# Fitting a helical minibinder to CheD

A surface made largely of loops poses a mixed chemical problem: exposed backbone groups need hydrogen-bond partners, while nonpolar side chains beside them favor being covered. This was the situation on the probable chemoreceptor glutamine deamidase CheD from Desulfovibrionales, the target for a 92-residue minibinder. Every structure and binding change described here was predicted by a computational model, and none was observed experimentally.

Target sequence: MGPEQVVLTGEFKMARNAGLLVARGVGSCVVACLWDQARKLGGMAHIPMPSSSLDVQEAAHSPGLYADTALVGLLLPMERRGARREHMSVRLAGAGNMFEGCEVGFMGQLPTGILTSVTEVLRTLGLHVAAQSVGGAFGRSVFFDVGSGAIEVKLTNGKRVLL

Starting binder sequence: NNVDKEEFERNARKIFRMINDKLDMIRKLKYSEELQKRVARLVKSLEDLEKELDELMSQPSISEDTGQKFMVRLIVLGARFHHALMSAIDEN

A model of the two together, with the target as the first chain:
């Protein structure tokens, strides 16, 4: 299993060979887990907002808040450590409707907006989404074992999903 | 352009209510000293944003840029409170 690293909202972290990357209490955010099996290199980003265009200055200081800057911010260091995009897989979790009935006009419905942005950024980066646990009115906790590549998602309704 | 101040305040206060509901739930739980420190920092951030909303509402107008940046910070804070609540539940 290895040491646990908690990936808080707006953060991204990586681990090599061993370790558990954890995001608890994932509501409307999208958690992206990148894994290069050959390098045993994994990364997790916990993304609360869809696009850096919402606040370019904040994105420069806190790139993990926005899908485009978070994914680039995670991917580039992974590549510097030897990860290769053609050998990487991505698994996604989150995008639950935790703010039922709440719309922020300029962002539309937040969970859908984040998921759409993450998906488009990943497509642009040439990364394939292999599996996901998204949507619904559920919170999620995500447990990414970098050594094995296993990802378990525990939903607030008691269900467990392996991605 | 400027935000519609009535709509802006209504949306902001709705999110504040959702956050305060989560905080009430957190406060009913026992949790680690580490999580207590996280919650304290989040409460400070909440208080700061409440003051900022009052300041914004005292102005004759609020630019769309200012309003958008405020709402982003408030929504991120909401996500952080949700994470803290689930962490507290996991510790119990």
């Amino acid at each position: 299993m290895g040491p646990e690293q908690v990936v808080l909202t707006g953060e991204f972290k990586m681990a090599r060979n061993a370790g558990l990357l954890v995001a608890r209490g994932v509501g409307s955010c999208v958690v992206a887990c990148l894994w290069d099996q050959a390098r045993k290199l994994g990364g997790m980003a916990h993304i609360p907002m869809p696009s850096s265009s919402l606040d370019v200055q904040e994105a420069a200081h806190s790139p993990g808040l926005y899908a485009d800057t978070a994914l680039v911010g995670l991917l580039l260091p992974m590549e510097r450590r030897g990860a290769r995009r053609e050998h990487m897989s991505v698994r996604l979790a989150g995008a639950g409707n935790m703010f039922e009935g709440c719309e922020v006009g300029f962002m539309g419905q937040l969970p859908t907006g984040i998921l759409t942005s993450v998906t488009e950024v990943l497509r642009t980066l040439g990364l394939h989404v292999a599996a996901q646990s998204v949507g619904g009115a559920f919170g999620r906790s995500v447990f990414f074992d970098v050594g094995s590549g296993a990802i378990e998602v525990k939903l607030t309704n008691g269900k467990r999903v392996l991605l | 352009n400027n935000v519609d101040k009535e709509e802006f305040e209504r949306n902001a206060r709705k999110i504040f209510r959702m956050i305060n509901d989560k905080l009430d739930m957190i406060r009913k739980l026992k949790y680690s000293e580490e999580l207590q420190k996280r919650v304290a920092r989040l409460v400070k951030s909440l208080e700061d944003l409440e003051k900022e909303l009052d300041e914004l509402m005292s102005q004759p107008s609020i630019s769309e840029d200012t309003g958008q940046k405020f709402m982003v910070r408030l929504i991120v804070l909401g996500a952080r409170f949700h994470h803290a609540l689930m962490s507290a539940i996991d510790e119990n």

The binder's third helix supplied most of the starting interface. Its early turns lay against the target's nonpolar M49, L54 and F106, and its later turns ran past the target loops bearing L8, T9, R24 and G25. Each variant carried one mutation and was compared with the parent sequence, meaning the best design up to that point.

## Along the third helix

The binder mutation M71F was predicted to be damaging. Methionine at this third-helix position had rested against the target's V104 and F106. With phenylalanine, the model could not place the binder reliably, so the new contacts were unknown. A rigid ring may have fitted poorly where a flexible chain could adapt, and M71 was kept.

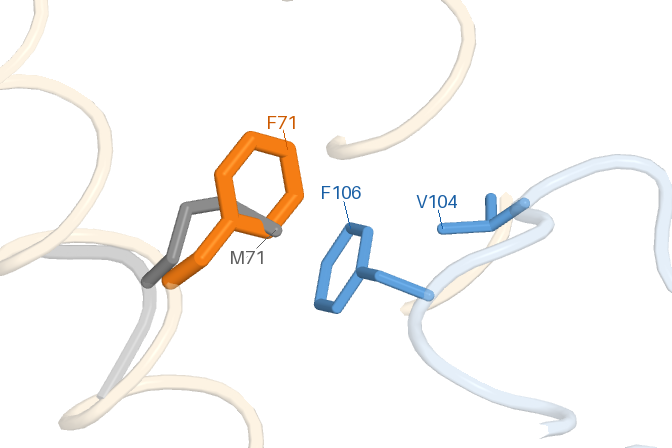
M71F is shown beside target V104 and F106, with the old side chain in gray, the new one in orange and target residues in blue. Only one of the repeated predictions is pictured each time, with dashes for its possible hydrogen bonds; the text follows the consensus of the predictions, so the two can differ.

H83Y, farther along the helix, made the binder less likely to bind, by the model. The histidine had touched the target's L8 and R24 and hydrogen-bonded to the R24 backbone. The tyrosine variant had no dependable bound structure, but one plausible reading was that the longer side chain crowded these loops. The parent sequence stayed unchanged.

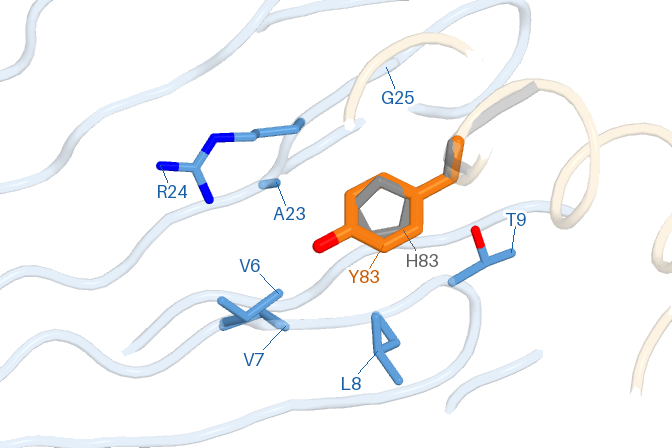
H83Y is laid onto the earlier design's pose, near target L8, T9, R24 and G25.

One turn later, S87Y was expected to hurt. The serine had only grazed the target's R24, and the variant's placement was too uncertain to interpret. The small side chain may have been leaving needed clearance, since a position with little contact does not necessarily have room for a ring. Serine was retained.

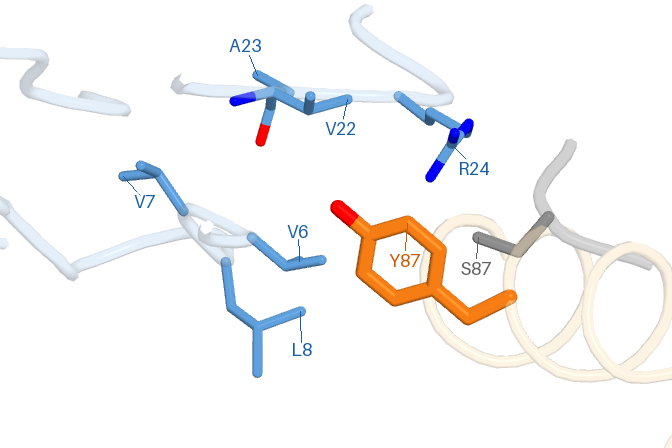
S87Y is shown with target V6, V7, L8, V22, A23 and R24.

Back in the early turns, V72I was predicted to be tolerated, with no clear gain. Valine had contacted the target's M49 and F106, whereas isoleucine contacted M49 and L54. The extra carbon apparently traded one nonpolar neighbor for another, and the mutation was not carried forward.

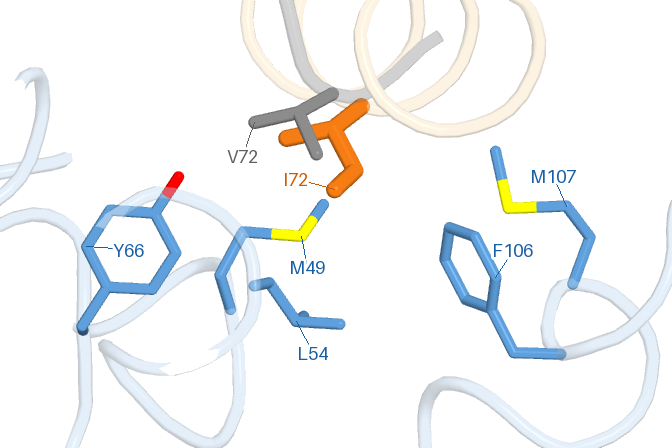
V72I is shown among target M49, L54, Y66, F106 and M107.

## Beside the target's R24–G25 loop

By the model, M86Y made the binder far more likely to bind. Near the end of the third helix, methionine had touched only the target's G25, while tyrosine also reached R24 and T156. Elsewhere, the binder's R38 gained contact with target L8, and its H82 formed a hydrogen bond to the G25 backbone.

Glycine leaves the backbone exposed, offering a surface on which a flat ring can lie. Broader coverage of that surface probably contributed, perhaps along with better seating of the neighboring residues. This variant became the parent sequence.

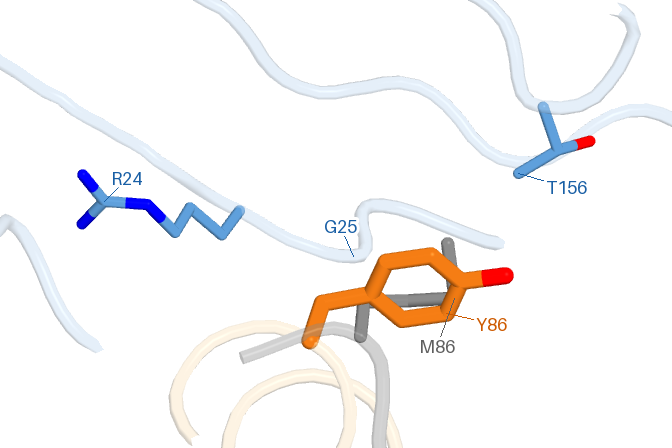
M86Y is shown against target R24, G25 and T156.

At the same position, Y86N was predicted to be severely damaging. The ring that had spanned the target's R24, G25 and T156 gave way to a short polar amide, and the model no longer found a convincing bound arrangement. Together with the methionine comparison, this suggested that the site favored a broad side chain with enough reach. Y86 remained.

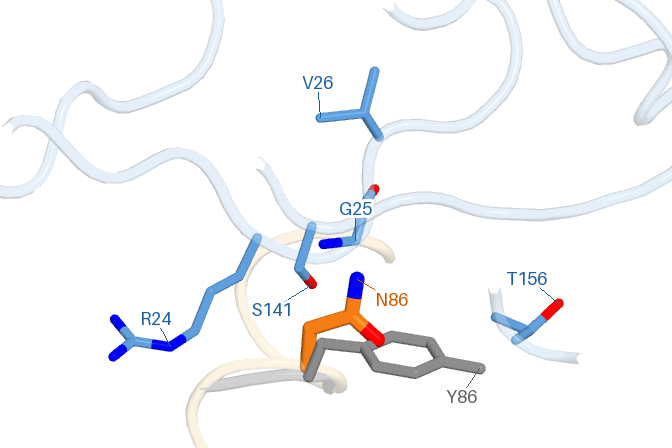
Y86N is laid onto the earlier design's pose, near target R24, G25, V26 and T156.

## The target backbone at L54 and R24

Q68R, near the start of the third helix, was expected to help. In the parent sequence, glutamine had contacted the target's L54. Arginine kept that contact, reached F106 and hydrogen-bonded to the L54 backbone, although the bond between binder H82 and target G25 was lost.

Arginine can lay its carbon chain against nonpolar residues while its tip donates hydrogen bonds to a carbonyl. That suited this mixed surface, but the comparison did not establish which feature mattered. R68 joined Y86 in the parent sequence.

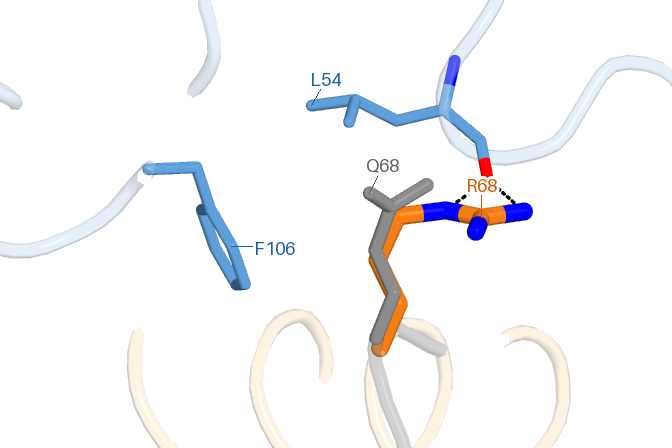
Q68R is shown next to target L54 and F106.

The mutation H83S was predicted to be advantageous. Serine preserved histidine's hydrogen bond to the target's R24 backbone while giving up the close fit against L8 and R24. The binder's H82 regained its bond to G25, and its I75 gained contact with F106. Meanwhile, binder K14 lost its bond to the target's G101 backbone, R68 left F106, and Y86 left R24.

Given the earlier tyrosine result, a reasonable inference was that less bulk at position 83 let the helix settle more comfortably against the loop. S83 was carried forward.

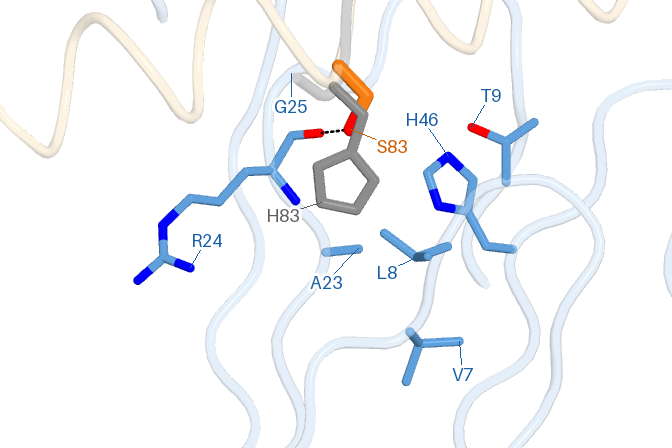
H83S is shown with target L8, T9, R24, G25 and H46.

## The middle and margins of the interface

H82Y left the binder about as likely to bind, by the model. This third-helix histidine had touched the target's G25 and M98 and hydrogen-bonded to the G25 backbone. Tyrosine lost the bond but extended the contact to V26, G27 and G139. Wider coverage may have offset the missing polar interaction, and the parent sequence kept H82.

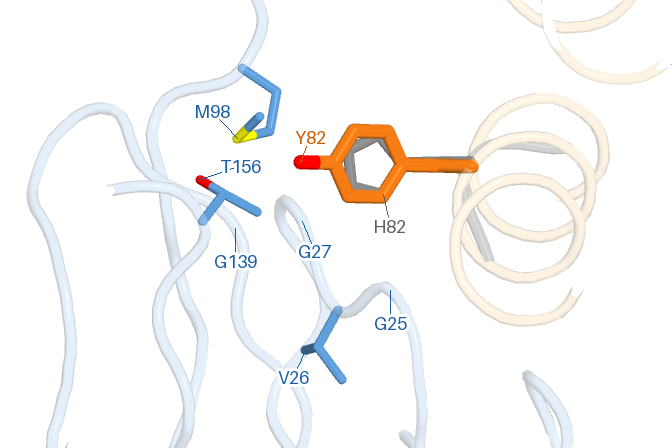
H82Y is shown among target G25, V26, G27, M98, G139 and T156.

In the first helix, I15V was expected to make little difference. Isoleucine had reached the target's M107, but the shorter valine had no consistent target partner, and binder I75 also lost contact with F106. These nonpolar contacts therefore seemed dispensable in this setting. With no gain from the mutation, I15 stayed.

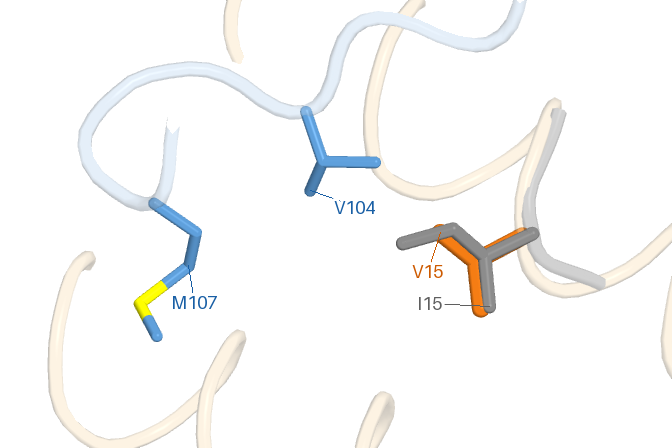
I15V is shown near target V104 and M107.

The model predicted that A79S, in the middle of the third helix, would be tolerated. Alanine had lightly brushed the target's T9 and C29, and serine did the same while also approaching S28. The added hydroxyl showed no hydrogen bond to the target, which might explain the lack of benefit. Alanine was kept.

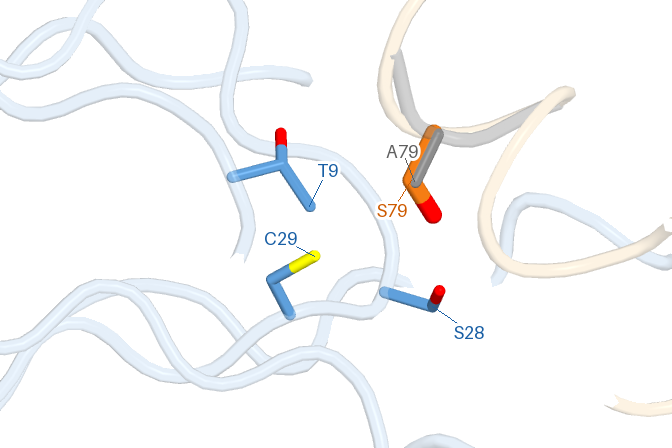
A79S is shown beside target T9, S28 and C29.

K22H was expected neither to help nor to hurt. Neither lysine nor histidine at this first-helix position made lasting contact with the target, so the change in shape and charge probably had little to act on. The mutation was not adopted.

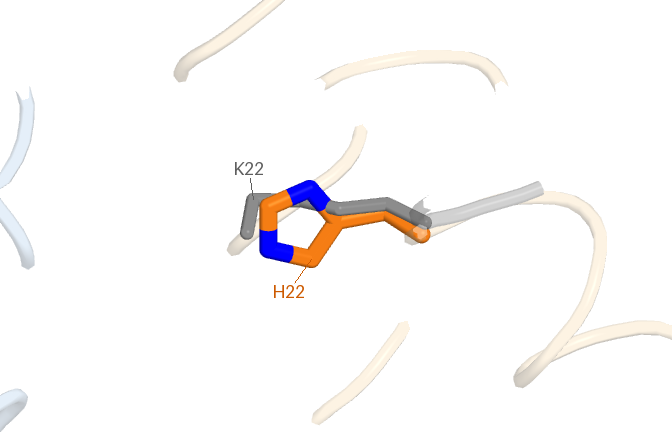
K22H is shown alone, with no target residue close enough to be drawn.

With R73S in the third helix, the binder was about as likely to bind as before, by the model. Arginine had only skimmed the target's E58, and serine made no persistent contact. Opposite charges can attract, but this loose pairing apparently contributed little. The parent sequence retained R73.

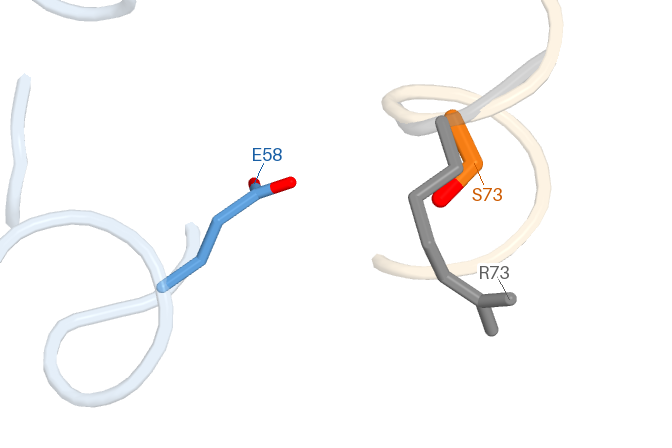
R73S is shown with target E58.

## Side chains facing L54 and R24

R68L was predicted to be tolerated, without improvement. Leucine maintained contact with the target's L54 but could not make arginine's hydrogen bond to its backbone. Neither that bond nor the positive charge appeared essential in this parent sequence, and R68 was left in place.

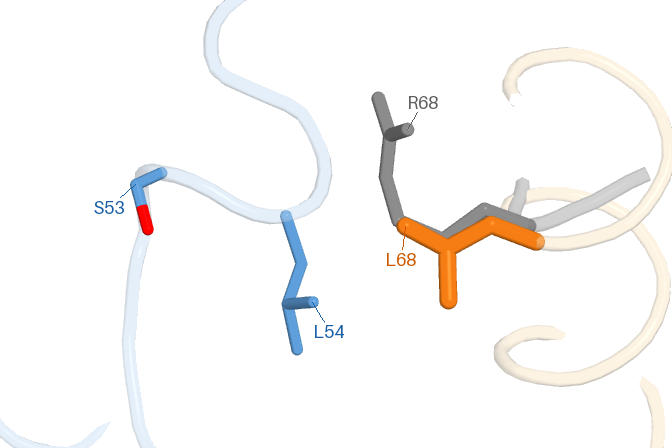
R68L is shown next to target S53 and L54.

For S83G, the model expected essentially no change. Serine's hydrogen bond to the target's R24 backbone disappeared, and glycine made only glancing contact with R24 and G25. Elsewhere, binder K14 recovered its bond to G101, I75 reached F99, and Y86 touched R24 again.

Those gains may have compensated for the lost bond. Across tyrosine, histidine, serine and glycine, small size explained the outcomes better than hydrogen bonding did. The parent sequence kept serine.

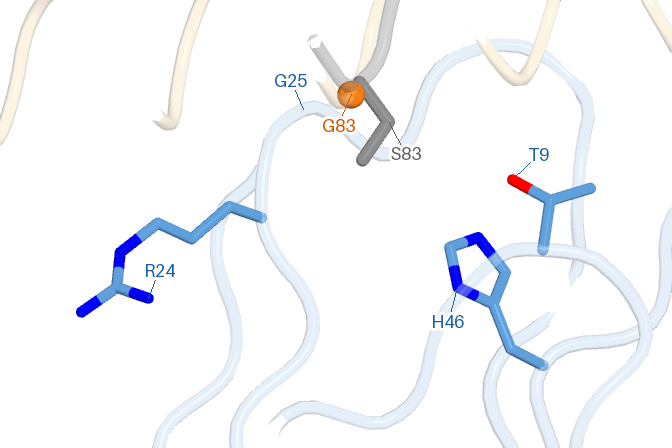
S83G is shown with target T9, R24, G25 and H46.

R68T was predicted to be tolerated, with no advantage. Threonine lost arginine's backbone hydrogen bond and only just reached the target's L54, while binder Y86 regained contact with R24. Since leucine and threonine both matched arginine here, the contacts did not fully explain arginine's earlier advantage over glutamine, which had been computed before H83S was introduced. R68 was retained.

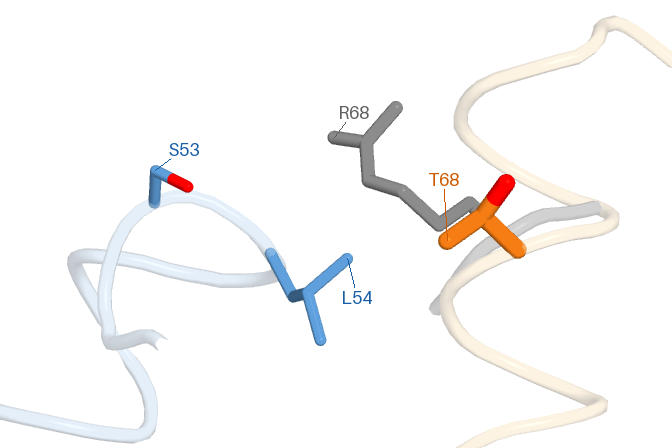
R68T is shown beside target S53 and L54.

## The whole interface

The best design combined M86Y, Q68R and H83S. By the model, it was far more likely to bind than the starting sequence, and its interface was predicted with confidence.

Final binder sequence: NNVDKEEFERNARKIFRMINDKLDMIRKLKYSEELQKRVARLVKSLEDLEKELDELMSQPSISEDTGRKFMVRLIVLGARFHSALYSAIDEN

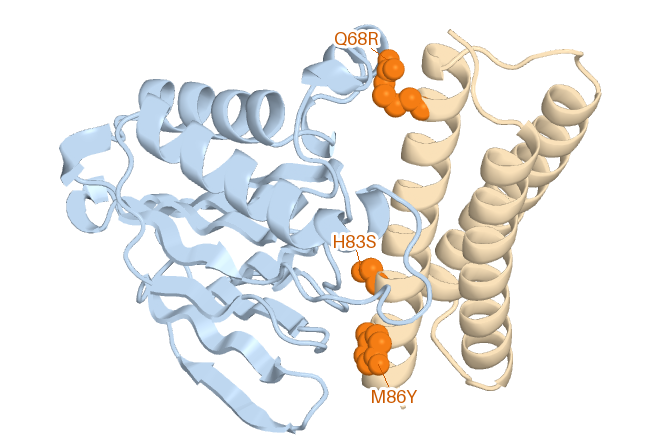
The final complex is shown with the target in pale blue, the binder in pale orange and the side chains that differ from the start as orange spheres.

## What CheD wants from a binder

The predictions favored a third helix with a broad side chain at position 86, where tyrosine covered the target's G25 and T156, and a small one, serine or glycine, at 83. Position 82 accepted histidine or tyrosine. At 68, arginine was favored over glutamine, although leucine and threonine later did about as well.

Nonpolar binder residues V72, I75 and V76 covered the target's patch of M49, L54, L65 and F106, with isoleucine also acceptable at 72. Binder R80 hydrogen-bonded to the target's T9 backbone, and D90 formed a salt bridge with R24. Positions 75, 76, 80 and 90 were never mutated, so their preferences remained untested, while the mutations at 15, 22, 73 and 79 made little predicted difference.

The predictions argued against phenylalanine at 71, tyrosine at 83 or 87, and replacing Y86 with a short polar residue such as asparagine. Overall, they favored a ring lying over the target's G25 loop, with small side chains at the neighboring positions 83 and 87.